# Fitting a nanobody to a bacterial peroxidase-related enzyme

The surface this nanobody covers is mostly helical, with adjoining loops, and mixes aromatic, aliphatic and charged side chains. It belongs to the target, a peroxidase-related enzyme from bacteria.

Target sequence: MTWIRTIPWDEAEGELRQAYDWQAASLGEPAEFTRLGSLYPPIVDERLRLYRTVEHCPSSLSPTERQLACYVTSLLNDTPHCGSGLRHKLLGLGLDPALLDAVEARPEEAATGDERLDAICGYAAVLTRSPGAVAEADLARLRSFGLDDLDLVDLNNLVAYYNYINRVANGLGLRTTLNPHEATHAVPPAP

Starting nanobody: EVQLVESGGGVVQPGGSLRLSCAASGFTFGIGVMYWYRQAAGIERELIASITNVGYTEYVDSVKGRFTISRDNSENTMYLQMNSLRAEDTGLYYCATIISLFSDFVGVWGQGTLVTVSS

Predicted structure:
């Protein structure tokens, strides 16, 4: 349950209804995060377009690298909505739950056993917690693990985008999760 | 249509066993993580077990050693084998998953199947 009014699917009209219907074709219903923007429909459309663009960058970052950077970001911003969705995606990529538990326990100091992945998570952590402290040496470290400039732009955009949506969710009271470790939290409403 | 349908609930004596099934349709079952929740009267739903598409499992302490989650991806079905049932296991049992598109997601729930453990 969120802290502001949202427009239900059956009351949505015009461009809001188009965005809801588009998302429902894949998800079965408009997502809770999408509904958060419903009082100003242009933001709904722009956010859907933006993260589609961010997700299609043809960098060398693997799906695991992308999603774990976002997971670290969401953990550091204490965003249970985004964090629970990302945990589910990472498990769907085949990651060991024990690895994700370890990351959750120490997100600033992720130690995955893969030096490149750890450096990516470390960058996500600095950019999230102390964006003004990011230095050229941080990029040099990532380059030493084989990231080129397109990879760096992609990683930067992805972490910045997740910082944006973490703030939208937290700032408007979207706290709903479907996280195995948080079973005692409020359950999402049934359709 | 995305759908989860539970079955296999019933009335059983303490110490007994039941096997719950969760049939999935309308989405790609083999890549999703599947969950079992339960809800006792007057209590919030609690996650009790999960299984990933590659077979990692997790359980809450109260069911560990007594319940076993499994899945058959070729049949789009998940199971919960419940052994050594206790009165406190009484409740509605739900299967659940998440469906994602980019950074958005929706939780998908079944309607629940009732398990009653009584002497």
């Amino acid at each position: 349950m969120t802290w502001i009014r949202t427009i239900p699917w059956d009351e949505a009209e015009g461009e809001l209804r188009q965005a809801y219907d588009w998302q429902a074709a894949s998800l079965g219903e408009p997502a809770e995060f999408t509904r958060l923007g419903s009082l100003y429909p242009p933001i709904v459309d722009e956010r859907l377009r933006l993260y589609r663009t961010v997700e299609h960058c043809p960098s060398s970052l693997s799906p695991t690298e992308r999603q774990l950077a976002c997971y670290v970001t969401s953990l550091l911003n204490d965003t249970p909505h985004c964090g629970s969705g990302l945990r589910h995606k990472l498990l769907g990529l085949g990651l060991d739950p024990a690895l994700l538990d370890a990351v959750e326990a120490r997100p600033e100091e992720a130690a995955t056993g893969d030096e490149r992945l750890d450096a990516i998570c470390g960058y996500a952590a600095v950019l999230t917690r102390s964006p003004g402290a990011v230095a050229e040496a941080d990029l040099a470290r990532l380059r030493s693990f084989g990231l080129d400039d397109l990879d760096l732009v992609d990683l930067n955009n992805l972490v910045a985008y997740y910082n944006y949506i973490n703030r939208v969710a937290n700032g408007l009271g979207l706290r709903t999760t479907l996280n195995p470790h948080e079973a005692t939290h409020a359950v999402p409403p049934a359709p | 249509e995305v759908q989860l349908v539970e079955s296999g609930g019933g009335v059983v004596q303490p110490g007994g066993s039941l096997r719950l099934s969760c049939a999935a349709s309308g989405f790609t079952f083999g890549i999703g993580v599947m969950y079992w929740y339960r809800q006792a009267a007057g209590i919030e739903r609690e996650l009790i077990a999960s299984i990933t598409n590659v077979g990692y499992t997790e359980y809450v302490d109260s069911v560990k050693g007594r319940f076993t989650i499994s899945r058959d991806n070729s049949e789009n079905t998940m199971y919960l084998q419940m052994n050594s049932l206790r009165a406190e296991d009484t409740g509605l049992y739900y299967c659940a998953t998440i469906i994602s598109l980019f950074s958005d997601f929706v939780g998908v729930w079944g309607q629940g199947t009732l398990v009653t453990v009584s002497s």

All structures are models, and computation rather than experiment decides whether a mutation strengthens binding, weakens it or leaves it alone. Each candidate is compared with the parent sequence, the best design so far. Mutations are always in the binder, whose binding loops are CDR1, CDR2 and CDR3. Numbering runs sequentially along each chain, with no antibody scheme.

## 1. p.Asn53Arg

What happens when a short CDR2 amide becomes a long, charged side chain?

Prediction: The candidate is a poorer predicted binder. Asn53 rests against target Gly92 and hydrogen-bonds to its backbone. Arginine finds no lasting contact, probably because it overshoots that nearby partner.

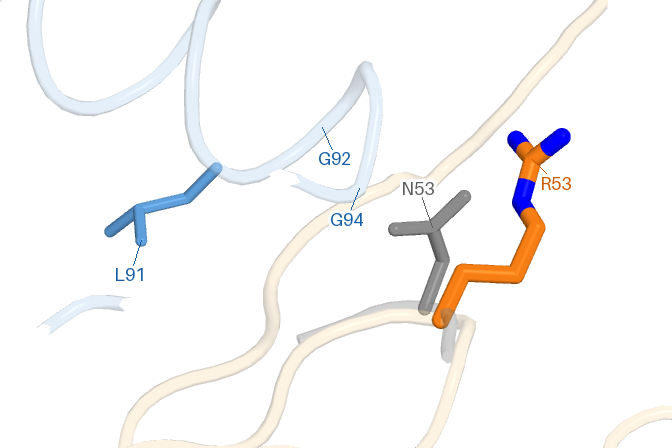
Binder p.Asn53Arg near target Leu91, Gly92 and Gly94, with the old side chain gray, the new one orange and target residues blue. Dashes in these pictures mark polar contacts in a single prediction; some don't hold up in repeat predictions, and the text doesn't count them.

## 2. p.Ile98Gln, p.Ser100Tyr, p.Gly107Met

How does CDR3 respond to an amide and two larger residues?

Prediction: It scores far below the parent sequence, with no reliable placement on the target. Ile98 normally lies against target His88 and Leu178, while Ser100 and Gly107 only graze the surface. Lost hydrophobic packing or added bulk could be responsible.

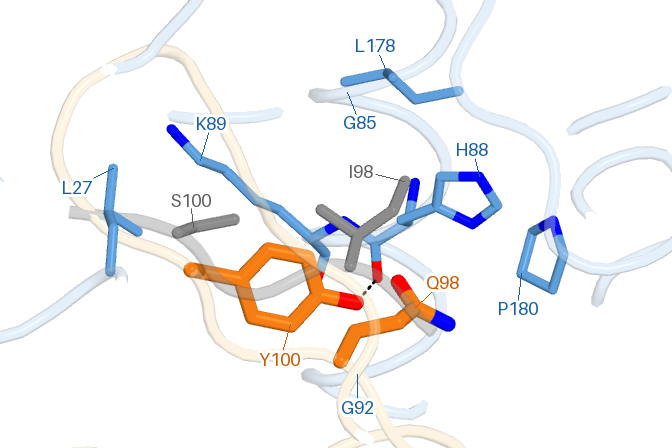
Binder p.Ser100Tyr and p.Ile98Gln with target Leu27, His88, Lys89 and Leu178.

## 3. p.Val33Asn, p.Ser50Ile, p.Phe105Leu

What follows from one mutation in each loop?

Prediction: This is a much poorer predicted binder. In the parent sequence, Val33 meets target His88 and Leu91, Phe105 meets target His81 and Gly85, and Ser50 has no regular partner. The new complex is too uncertain to show which change matters.

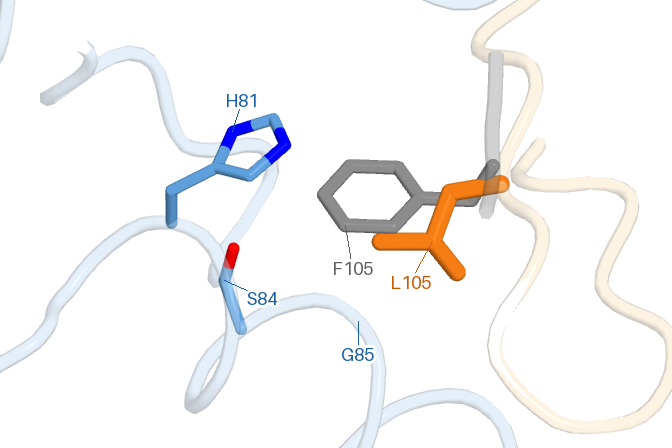
Binder p.Phe105Leu, overlaid on the parent pose, with target His81, Ser84 and Gly85.

## 4. p.Phe105Trp

How does a larger aromatic ring fare in CDR3?

Prediction: The candidate scores far above the parent sequence, and Trp105 is carried forward. It keeps the packing against target His81 and Gly85, reaches target Thr176 and Thr177, and hydrogen-bonds to the His81 backbone. The indole's broader face and NH donor plausibly explain the gain.

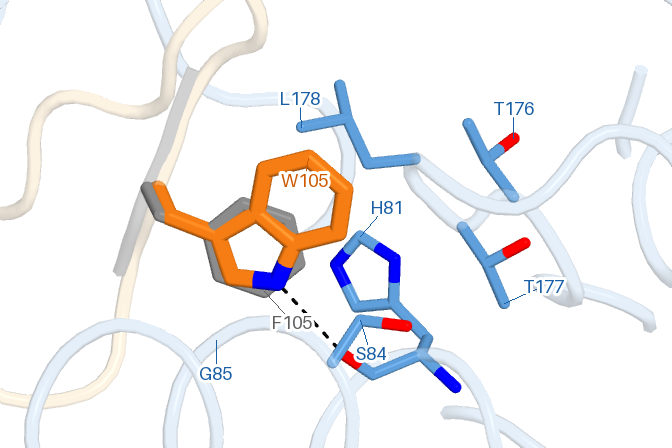
Binder p.Phe105Trp with target His81, Gly85, Thr176 and Thr177.

## 5. p.Ile99Thr, p.Ser103Phe, p.Trp105Tyr

What if CDR3's rings and hydroxyls are redistributed?

Prediction: The result is a poorer predicted binder. Thr99 still touches target Leu27, and Phe103 reaches target Phe33, Tyr161 and Ile165. Tyr105 hydrogen-bonds to target His81 and Ser84 but gives up Thr176 and Thr177, while binder Ile98 loses its backbone hydrogen bond to target His88. The new contacts apparently do not repay the losses.

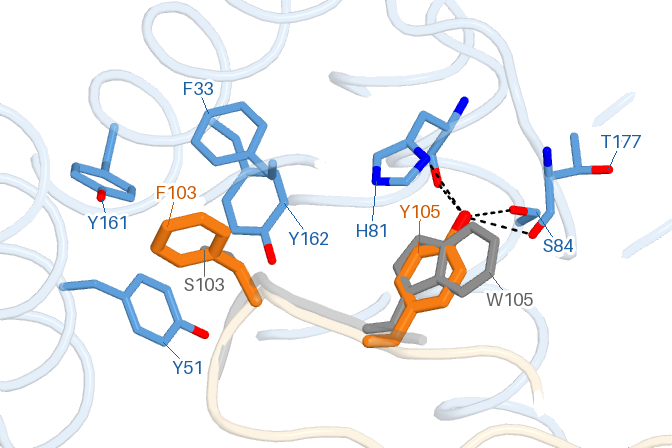
Binder p.Trp105Tyr and p.Ser103Phe with target Phe33, Tyr51, His81, Ser84 and Tyr161.

## 6. p.Asn53Tyr, p.Phe102Thr, p.Ser103Val

What comes of a ring in CDR2 and two small, branched residues in CDR3?

Prediction: The candidate scores far below the parent sequence. Tyr53 loses target Gly92. Phe102 spans target Trp22, Tyr51, Arg52, Glu55 and His56, of which threonine retains only Tyr51. These losses seem to outweigh Val103's added packing.

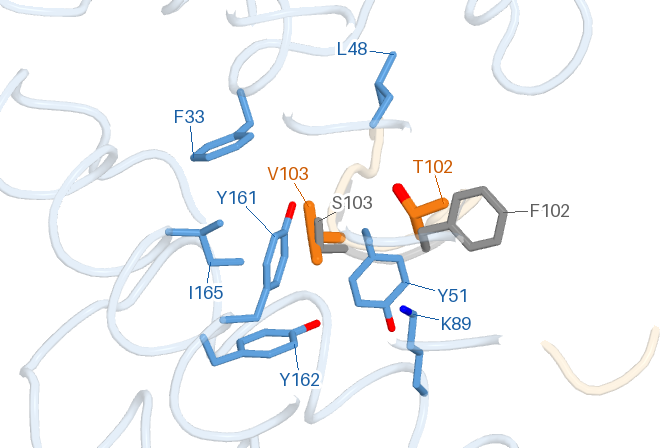
Binder p.Phe102Thr and p.Ser103Val with target Phe33, Tyr51, Lys89 and Tyr161.

## 7. p.Val33Leu, p.Ile99Tyr, p.Ser103Gly

What if two side chains grow and another disappears?

Prediction: This is a far poorer predicted binder, with no dependable pose. Larger residues might crowd target His88 and Leu91 beside Val33, or target Leu27 beside Ile99. Glycine might also loosen CDR3, but these causes cannot be separated.

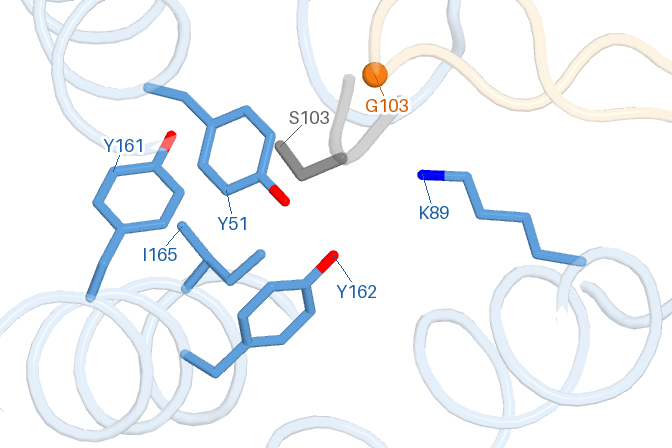
Binder p.Ser103Gly, overlaid on the parent pose, with target Tyr51, Tyr161 and Tyr162.

## 8. p.Val106His

How does a polar ring compare with a small hydrophobe in CDR3?

Prediction: Histidine scores below valine. It hydrogen-bonds to target Glu29 but abandons valine's packing against target Leu27 and Ala31. The binder shifts, and its Ser103 leaves target Tyr162, suggesting that fit matters more here than an added hydrogen bond.

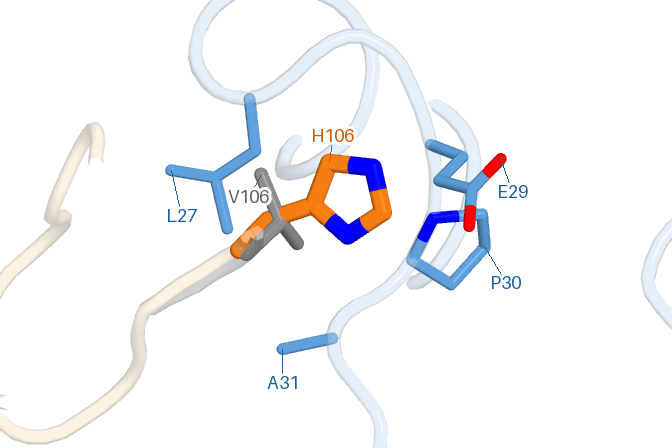
Binder p.Val106His with target Leu27, Glu29 and Ala31.

## 9. p.Asn53Thr, p.Leu101Arg, p.Phe102Met

What do a CDR2 threonine and two flexible CDR3 side chains bring?

Prediction: They make a much poorer predicted binder. Thr53 lacks the hydrogen bond to target Gly92, Arg101 loses target Trp22 and Gln23, and Met102 loses target Glu55 and His56. A charge beside hydrophobic target Leu27 may add to the cost.

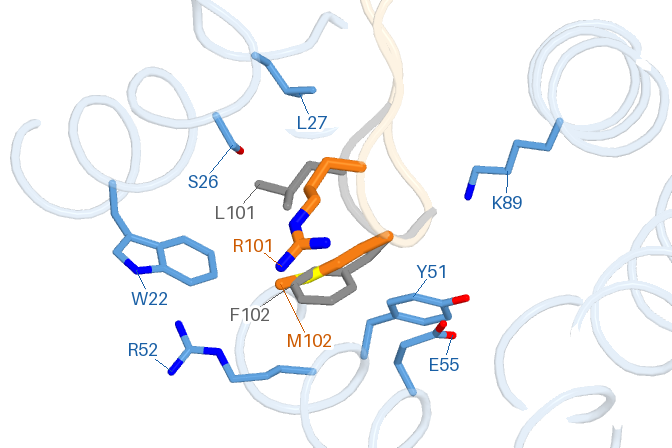
Binder p.Phe102Met and p.Leu101Arg with target Trp22, Leu27, Tyr51 and Arg52.

## 10. p.Trp105Asn

Can an amide, also a hydrogen-bond donor, stand in for the indole?

Prediction: The candidate scores far below the parent sequence and cannot be placed with confidence. Asparagine is probably too small to cover the target from His81 and Gly85 across to Thr176 and Thr177.

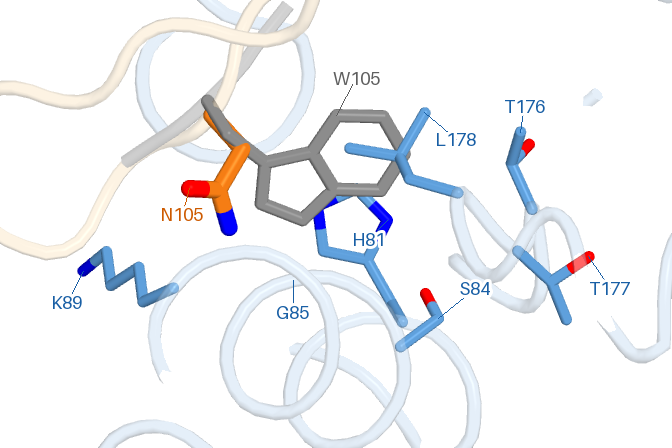
Binder p.Trp105Asn with target His81, Gly85, Thr176 and Thr177.

## 11. p.Gly32Arg, p.Thr52Arg, p.Val54Leu

How do CDR1 and CDR2 take extra bulk and positive charge?

Prediction: A far poorer predicted binder results, and its pose is unresolved. The small original residues lie near target His88, Leu91, Gly92 and Gly94. There may be too little room there for longer side chains.

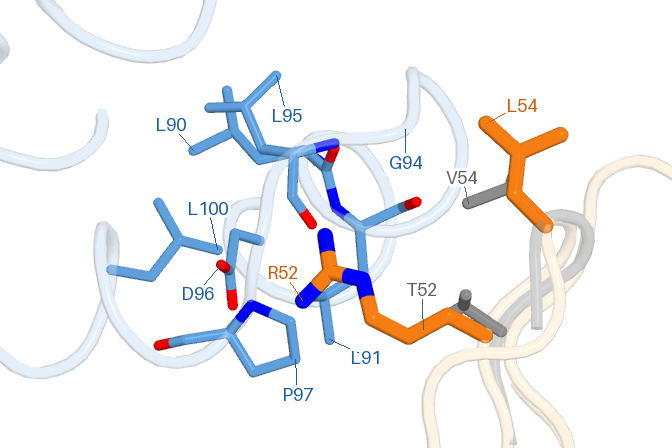
Binder p.Thr52Arg and p.Val54Leu, overlaid on the parent pose, with target Leu91, Gly94 and Leu95.

## 12. p.Asp104Ser

What happens when a CDR3 carboxylate becomes a hydroxyl?

Prediction: Serine scores far below aspartate. It keeps a hydrogen bond to target Gln23 but loses the one to target Thr34, along with packing against target Ala31 and Phe33. Aspartate's longer, forked side chain appears suited to bridging these partners.

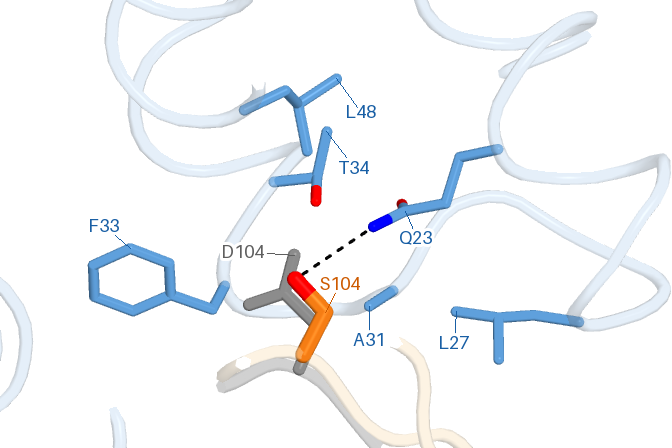
Binder p.Asp104Ser with target Gln23, Ala31, Phe33 and Thr34.

## 13. p.Glu58Asn, p.Ser103Phe, p.Val106Ala

What if CDR2 drops a charge while CDR3 moves its bulk around?

Prediction: The candidate is a poorer predicted binder. Asn58 forfeits the salt bridge to target Arg87, and Ala106 no longer reaches target Leu27 or Ala31. Phe103 adds hydrophobic contacts, including target Leu48, but seemingly cannot compensate.

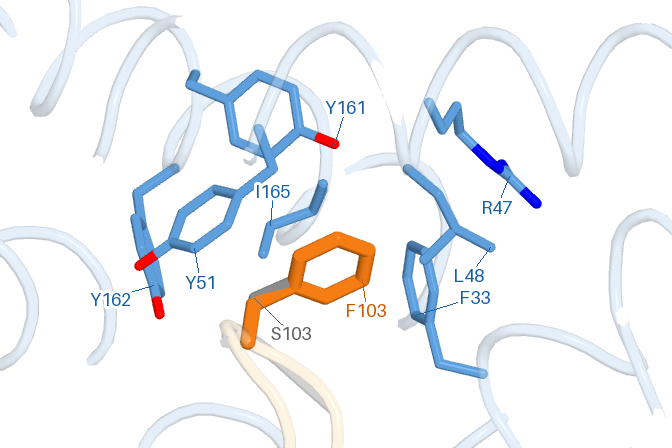
Binder p.Ser103Phe with target Phe33, Leu48, Tyr51, Tyr161 and Ile165.

## 14. p.Ile99Leu, p.Phe102Leu, p.Gly107Ile

How do three aliphatic replacements in CDR3 fare?

Prediction: Together they score above the parent sequence and are carried forward. Leu99 stays on target Leu27. Leu102 trades target Trp22, Glu55 and His56 for Leu48 while keeping Tyr51 and Arg52, and Ile107 only brushes the surface. Binder Ser103 gains a hydrogen bond to target Arg47, though some nearby packing is lost. The loop may settle more favorably, but no single mutation can take the credit.

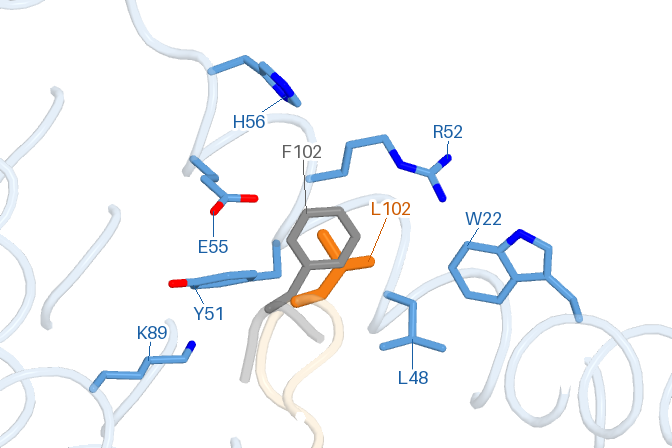
Binder p.Phe102Leu with target Trp22, Leu48, Tyr51 and Arg52.

## 15. p.Leu101Phe

What does an aromatic ring do at CDR3 position 101?

Prediction: The candidate scores about level with the parent sequence, which stays. Phe101 keeps target Trp22, Gln23 and Leu27 and adds Leu48, while binder Asp104 gains a hydrogen bond to the backbone of target Thr34. The extra contacts bring no clear predicted benefit.

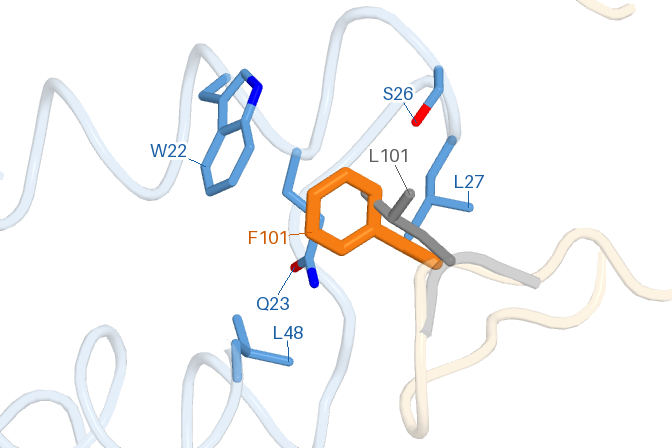
Binder p.Leu101Phe with target Trp22, Gln23, Leu27 and Leu48.

## 16. p.Ile31Gln

What if a hydrophobic CDR1 residue turns polar?

Prediction: This is a comparable predicted binder, and the mutation is not kept. Both residues merely skim target Gly92, so the interface probably asks little of this position.

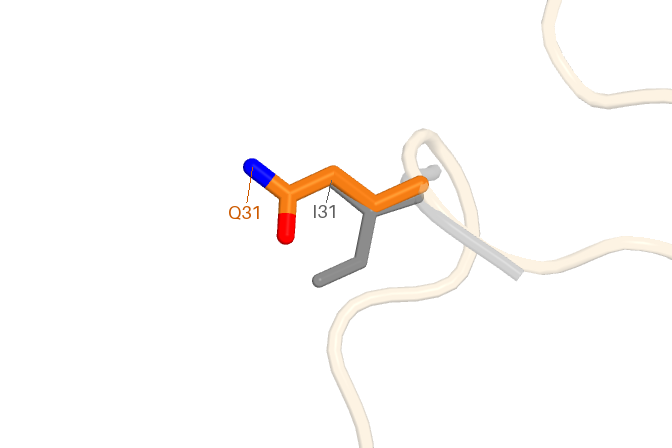
Binder p.Ile31Gln, with no target residue close enough to draw.

## 17. p.Phe29Ser, p.Gly30Ser, p.Leu101Phe

What happens when two CDR1 serines accompany Phe101?

Prediction: The candidate is a better predicted binder, and all three mutations are kept. Phe101 adds target Ser26 and Leu48 to leucine's partners. Binder Asp104 again bonds to the backbone of target Thr34, while binder Ile98 loses its hydrogen bond to target His88. Since Phe101 alone is neutral, the serines appear to matter. Neither steadily touches the target, so the contacts do not explain how.

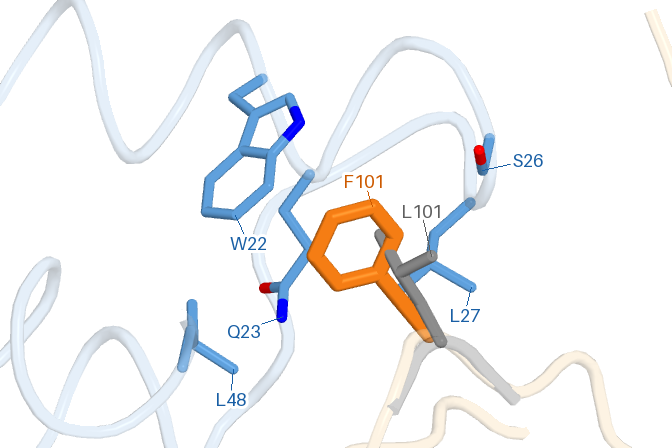
Binder p.Leu101Phe with target Trp22, Gln23, Ser26, Leu27 and Leu48.

## The resulting design and what the target wants

Candidate 17 is the best overall, a far better predicted binder than the start, with a confidently modelled interface. It carries p.Phe29Ser, p.Gly30Ser, p.Ile99Leu, p.Leu101Phe, p.Phe102Leu, p.Phe105Trp and p.Gly107Ile.

Final nanobody: EVQLVESGGGVVQPGGSLRLSCAASGFTSSIGVMYWYRQAAGIERELIASITNVGYTEYVDSVKGRFTISRDNSENTMYLQMNSLRAEDTGLYYCATILSFLSDWVIVWGQGTLVTVSS

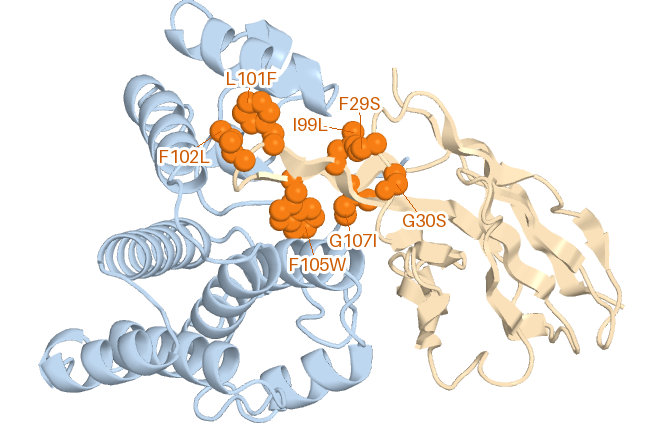
The final complex, with the target pale blue, the binder pale orange and side chains that differ from the start as orange spheres.

The predictions favor an interface carried mainly by CDR3. Single mutations give the clearest guidance: a broad, hydrogen-bonding Trp105 against target His81 and Gly85, Asp104 bridging target Gln23 and Thr34, and a compact Val106 against target Leu27 and Ala31. In the final model, Asp104 also forms a salt bridge with target Arg47. Binder position 101 accepts leucine or phenylalanine, and in CDR2 the short amide of Asn53 suits the backbone of target Gly92.

Combined mutations point more tentatively to hydrophobic side chains at binder positions 33, 98, 99, 102 and 107, serine at 103, and Glu58 opposite target Arg87. The predictions disfavor shrinking binder residues 104 or 105, adding bulk around binder positions 52 to 54, and trading established packing for an extra hydrogen bond.